The target was a putative PIN-family toxin from a toxin-antitoxin system of Bacteroidota.

Target sequence: MRLILDTNVLVSANIQRSYPYFIVDRVFVDSTLQLCISEELFAEYVEVLNREKFAKFLDFHTRAQALLRDIGTYALKFTPTTKVTLISDEPDNRLLELAETCGADYLVTGNTNDFKMTEYKGTKIVSPKEFFEVLNR

Starting nanobody, numbered sequentially along the chain: QVQLQESGGGLVQAGGSLRLSCAASGSIDSGYILGWYRQAPGKQRELVAVIFGGTTNYADSVKGRFTISRDNAKNTVYLQMDSLRPEDTAVYYCNAELIDPSDPDYWGQGTQVTVSS

Structure prediction before any mutation:
């Protein structure tokens, strides 16, 4: 199955051991899961995870660099060609563009309410808790 | 939008204790990084304590004396300050920050803590 992770999932995964952490950990050991990225999404991951404000959490940037290396090595890369304007927040529209391009089964985000829908062109938009429940069926 | 209001500041003798409270007017759910900062006269604002989910961190100068906690039912974050010292004298600010990178920080107006020797 193909999935997309919103940047807030990666941030939370590097702070505490909760559903975001367990999902990110599973992605790199379960060959049935394929993380999908675009150039723009990966650039956002790099920019956000390198922000100085996260230094307030012990060892955050060390874990973040390891995660970025793994994503850059193992994720499937796509180049979206369509424009989405359904959401006022442009980074969220870019997630829908990627989902359509890669045929993602799931988009995992901590902010499901910001998307105005629970499914976009066959991609289910789910919380980390909801997706973790999918993984353990 | 989140609005933050601090309370519980005041004058206390060295070795004493205070508990600061920060009430939020909007929902502060698990997506918020919550913190306490302080600013002494003539100094820059500095981090005192931070909490996200079950993870906390403290400035070295307050470790073992201060405890940050949250009560989700009351939409409130606390700073328990024990073994207070004159150098803890400052205005204390509550801060809330969404984990989502596009949102601004929210700050309270501050509450004065004065520790007399």

All statements about binding rest on calculations from predicted structures, not on measurements.

Step 1 introduced G53Q in the binder's CDR2, and the design ranked worse than the start. The glycine had only grazed target Q16, whereas the glutamine lay against it and formed a hydrogen bond. Binder T55 also bonded to Q16 but lost its bond to the target I15 backbone, and binder F52 lost contact with Q16. The new polar contacts apparently did not repay the disturbance to their neighbors.

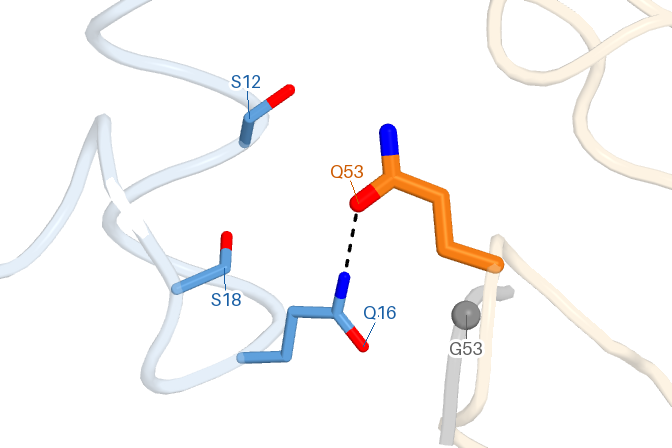
G53Q near target S12, Q16 and S18, with the old side chain in gray, the new one in orange and target residues in blue. Here and below, any dashes link polar atoms that lie close in one sampled model; a bond that most other predictions lack is treated as absent in the text.

Step 2 tried G53L+P101D, which was strongly disfavored by the calculation. Binder G53 had brushed target Q16, while P101 in CDR3 had rested on target V48 and made a backbone hydrogen bond to target R51. The variant could not be placed reliably on the target, so its contacts were unknown, and neither substitution could be blamed alone.

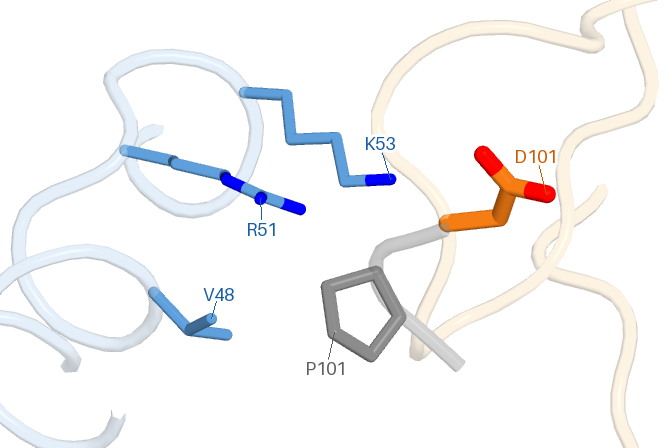
P101D with target V48, R51 and K53.

Step 3 made D100G in CDR3, and predicted binding was stronger. The aspartate had hydrogen-bonded to target N111 but sat near another negative charge, target D114. The glycine instead bonded through its backbone to target R51. Binder P101 shifted from target V48 to E44 and P91, and binder E97 lost its salt bridge to target K53. Relief of charge repulsion, perhaps helped by a more flexible loop, was a plausible reason for the gain. D100G was carried forward.

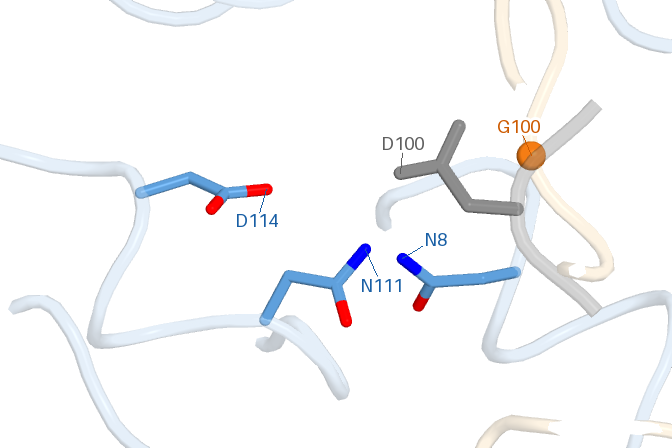
D100G with target N8, N111 and D114.

In step 4, G54V in CDR2 ranked about level with the running best and was not kept. Glycine and valine both made a backbone hydrogen bond to target Q16. Such a bond needs no particular side chain, and the added branch found no contact of its own.

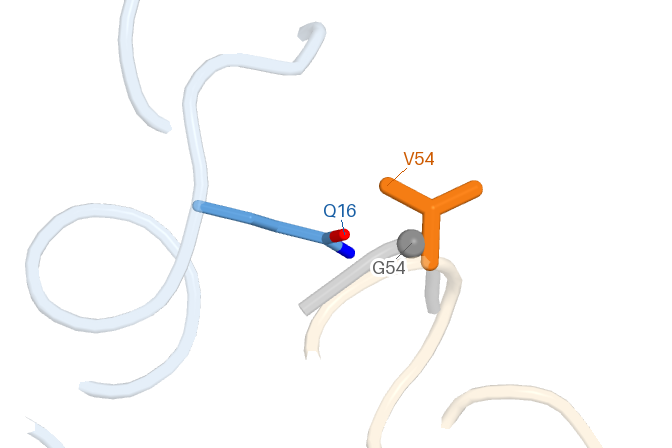
G54V beside target Q16.

Step 5, S102D in CDR3, left predicted binding essentially unchanged. The serine's hydrogen bond to target D89 gave way to a close approach of like charges, and binder I99 lost contact with target S12. Both changes looked unfavorable, so the contacts did not explain the neutral result. The serine stayed.

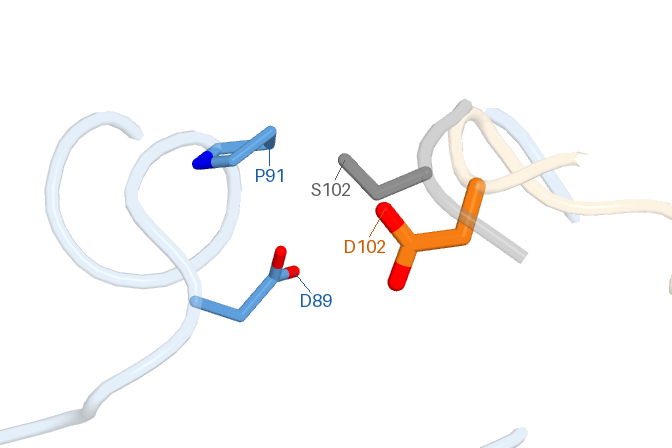
S102D with target D89 and P91.

Step 6 tested G53R, which the calculation disfavored. The arginine leaned on target Q16, which the glycine had hardly reached, but binder F52 lost its contact with Q16 and binder G54 lost its backbone bond to it. In CDR3, I99 exchanged target S12 for F54, and D103 came against target R51. As with G53Q, a side chain here seemed to engage Q16 at the expense of binder F52.

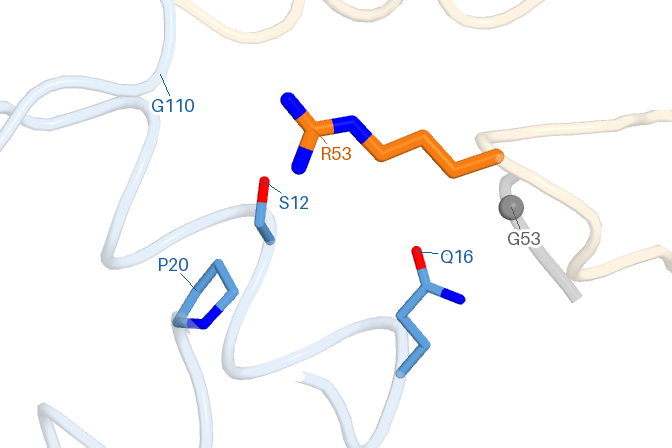
G53R with target S12, Q16, P20 and G110.

With V50L+S102R in step 7, predicted binding was far weaker. In the running best, V50 in CDR2 had lain against target K56 and F57, and binder S102 had bonded to target D89. The variant gave no trustworthy bound arrangement. Both side chains had grown, so crowding was possible, but their effects could not be separated.

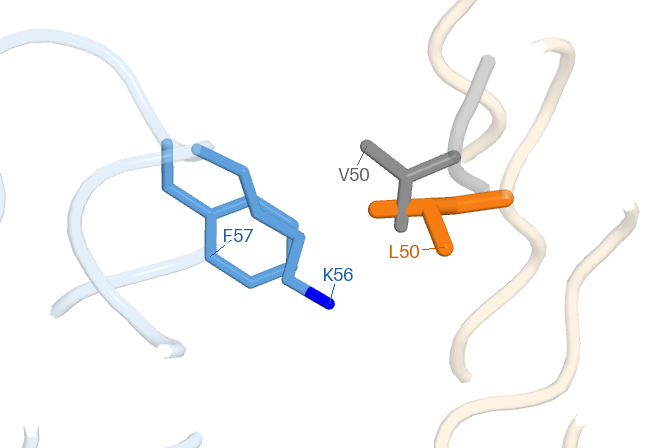
V50L beside target K56 and F57.

Step 8 placed G31L in CDR1, and the design ranked better. The glycine had made no consistent contact, whereas the leucine reached target N8, G110 and N111. Binder D103 also gained contact with target R51. The leucine probably helped by covering unused surface without displacing existing contacts, since even polar residues and backbone offer atoms for a nonpolar side chain to rest on. The running best now carried G31L+D100G.

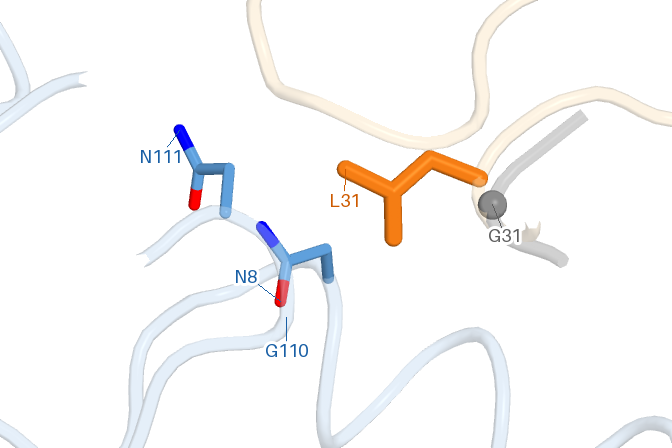
G31L with target N8, G110 and N111.

Step 9 combined F52A+I99W and ranked far worse. F52 in CDR2 had been nestled among target S12, I15, Q16 and F57, and I99 in CDR3 against target N8, V11 and S12. No dependable model of the new complex emerged. Alanine may have left a cavity, and tryptophan may have overfilled its site, but this pair could not show which mattered.

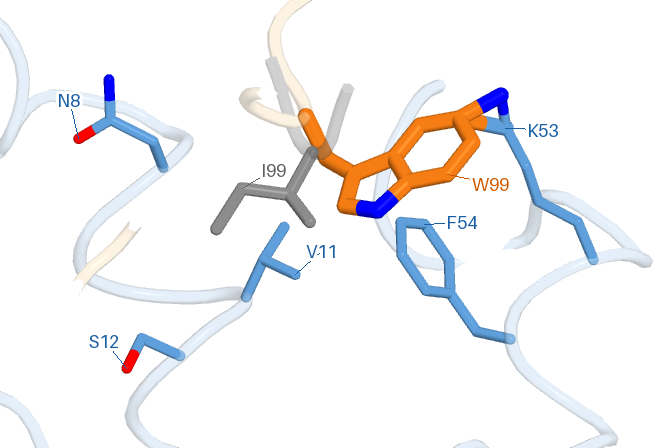
I99W with target N8, V11, S12, K53 and F54.

Step 10 made F52I alone, and predicted binding was much weaker. Where the phenylalanine had spanned target S12, I15, Q16 and F57, the isoleucine reached only I15. Binder G54 lost its backbone bond to Q16, and binder T55 lost both its bond to the I15 backbone and its contact with F57. Hydrophobic character alone was apparently insufficient, and the broad ring seemed to seat the surrounding loop as well.

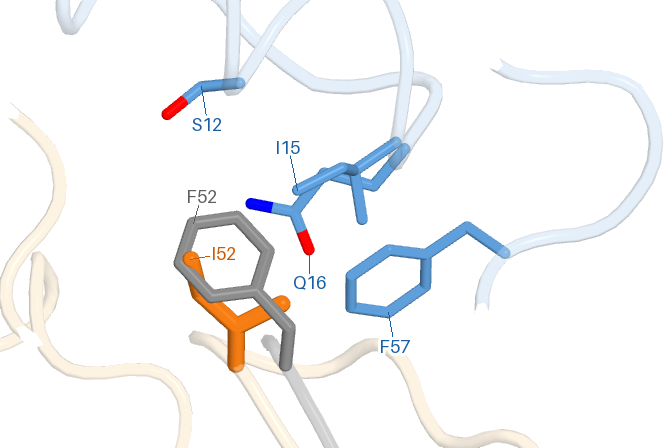
F52I among target S12, I15, Q16 and F57.

In step 11, L98S+P101V in CDR3 was favored by the calculation. The serine kept the leucine's backbone hydrogen bond to target K53. The valine kept the proline's contacts with target E44 and P91 and its backbone bond to target R51, and also reached target T7 and V48. Binder D103 lost its contact with R51 and its salt bridges to R51 and K53, while binder D105 formed a salt bridge to K53. Binder E97 settled against K53, and binder I99 against target F54. Fuller packing by the valine was a plausible contributor, but neither substitution was tested alone. Both joined the running best.

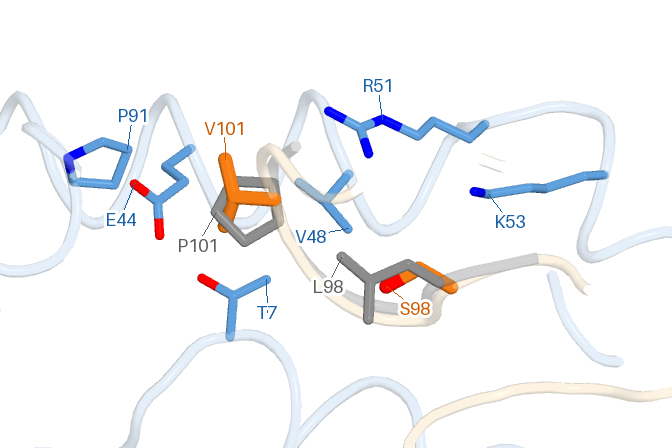
L98S+P101V with target T7, E44, V48, R51, K53 and P91.

Step 12, N57Y in CDR2, was neither favored nor disfavored. The asparagine had hydrogen-bonded to the backbone of target K56, a residue the tyrosine only skimmed. In the binder framework, Y37 lost its bond to K56 while L47 gained contact with it, and binder T55 parted from target F57. These losses seemed either minor or compensated, and the asparagine was retained.

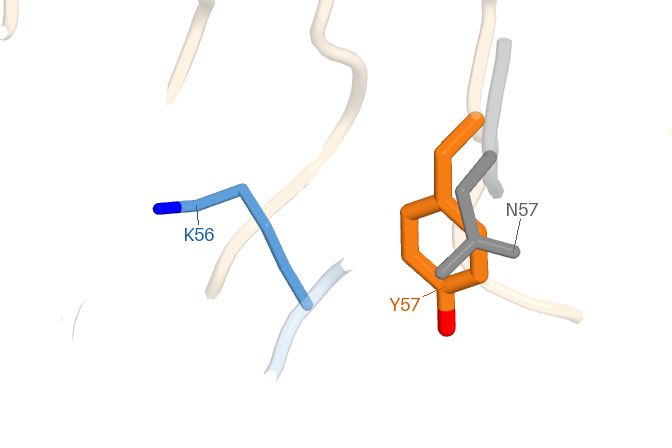
N57Y beside target K56.

After V50Y in step 13, the design ranked about the same. Like the valine, the tyrosine lay against target K56 and F57. Binder T55 gained a hydrogen bond to target Q16 but left F57, and binder N57 lost its bond to the K56 backbone. The site evidently had room for a ring without rewarding it, which argued against size at position 50 alone explaining step 7. The substitution was dropped.

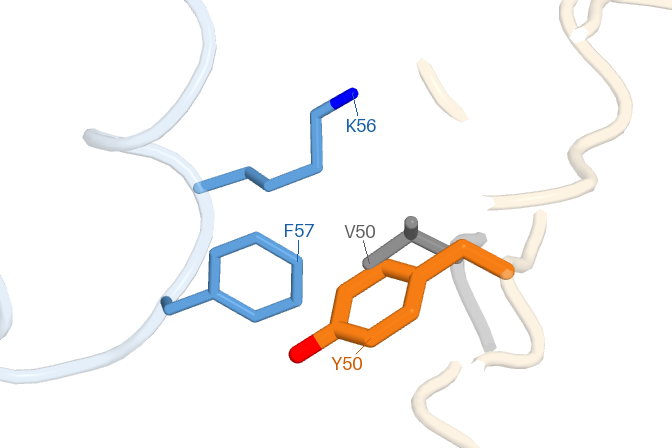
V50Y with target K56 and F57.

Step 14 reversed a CDR3 charge with E97R, and the calculation heavily disfavored it. The glutamate had rested against target K53 and formed a salt bridge with target K56. The arginine still touched K53, but it put a positive charge beside that lysine and forfeited the bridge. Binder I99 also lost contact with target S12. Turning attraction into repulsion at these lysines was the likeliest cause.

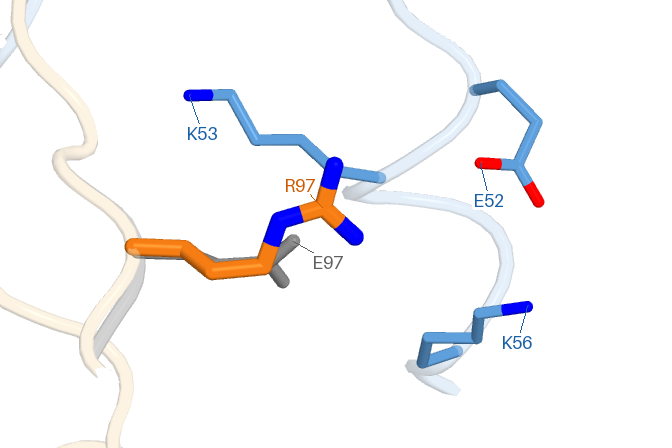
E97R with target E52, K53 and K56.

Step 15 tried I99M, which ranked far below the running best. The methionine kept the isoleucine's contacts with target N8, V11 and S12 but missed target F54, while binder L47 gained contact with target K56. This modest change did not fully explain so large a drop. The compact, branched isoleucine may have fitted the site more snugly than a long, flexible chain could.

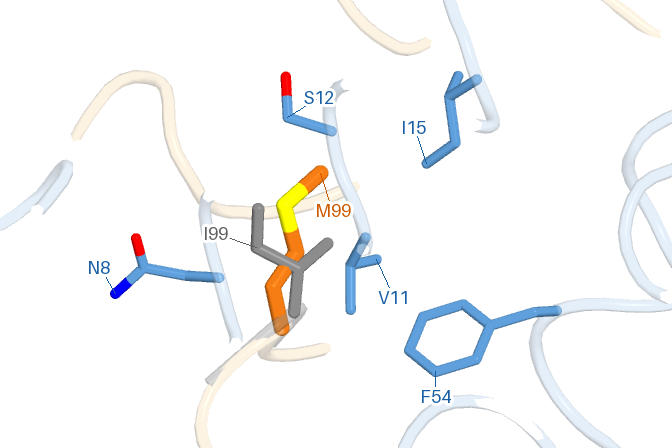
I99M with target N8, V11, S12, I15 and F54.

In step 16, V101Y made no appreciable difference to predicted binding. The tyrosine preserved the valine's contacts with target E44, V48 and P91 and the backbone bond to target R51. It lost target T7, while binder I33 gained target I15. The position appeared open enough for a larger uncharged side chain, but the valine remained in the running best.

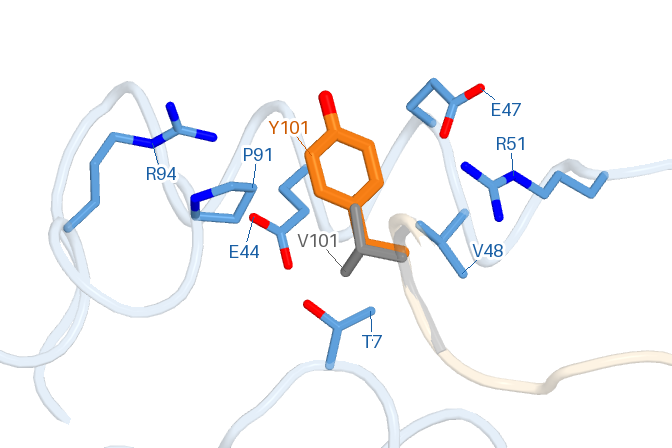
V101Y with target T7, E44, V48, R51 and P91.

Step 17 paired G54K+T55Q and ranked on a par with the running best. The lysine maintained the glycine's backbone bond to target Q16, as valine had earlier. The glutamine kept the threonine's contacts with target I15 and F57 but lost the hydrogen bond to the I15 backbone, and binder I33 came against I15. That bond seemed dispensable when the surrounding packing held. Neither substitution was adopted.

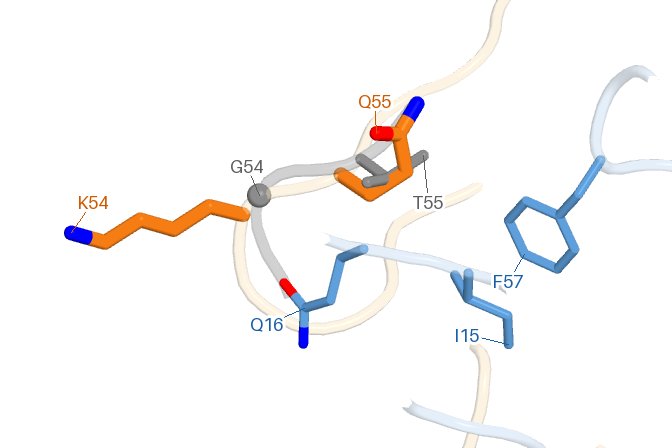
G54K+T55Q with target I15, Q16 and F57.

Step 18 introduced V50A, and predicted binding stayed about the same. The alanine still touched target K56 but fell short of target F57, which the valine had reached, and binder I33 again gained target I15. With alanine and tyrosine both tolerated, binder position 50 appeared to make few demands on size. The valine was kept.

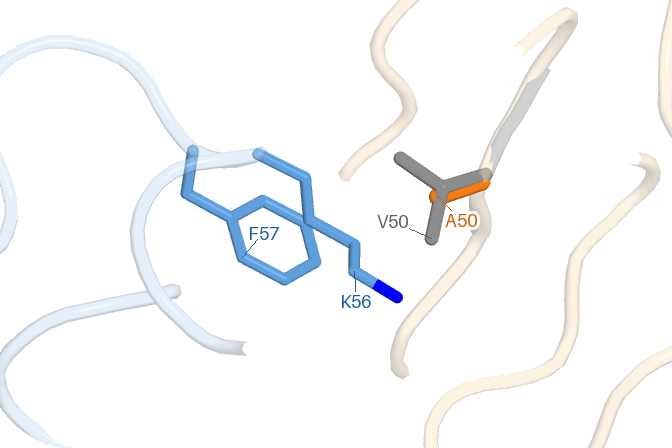
V50A beside target K56 and F57.

The best design overall came from step 11 and carried G31L+L98S+D100G+V101 in place of the starting proline. It ranked far better than the start, and its interface was predicted with confidence.

Final sequence: QVQLQESGGGLVQAGGSLRLSCAASGSIDSLYILGWYRQAPGKQRELVAVIFGGTTNYADSVKGRFTISRDNAKNTVYLQMDSLRPEDTAVYYCNAESIGVSDPDYWGQGTQVTVSS

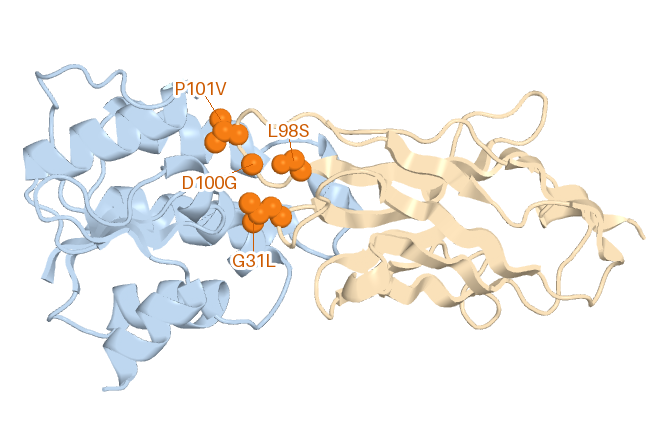
The whole final complex, with the target in pale blue, the binder in pale orange and the side chains that differ from the start as orange spheres.

Taken together, the predictions favored a binder built around closely fitted hydrophobic side chains and a well-placed negative charge. The binder's aromatic F52 covered target S12, I15, Q16 and F57, and its branched I99 sat against target N8, V11, S12 and F54. Its acidic E97 paired with target K56, alongside binder D105 at target K53. The calculation also favored leucine at binder position 31, over target G110 and N111, and glycine at binder position 100, where aspartate had approached target D114. Binder S98 and V101 were favored as a pair, with the valine spanning target T7, E44, V48 and P91.

Binder positions 50, 54, 55, 57 and 102 each accepted at least one replacement without gain, as did position 101 with tyrosine. The predictions argued against adding a long side chain at binder G53, placing a positive charge at position 97, and making even the conservative-looking exchanges F52I and I99M. They also strongly disfavored G53L+P101D, V50L+S102R and F52A+I99W, although the share of each substitution in those pairs remained unresolved.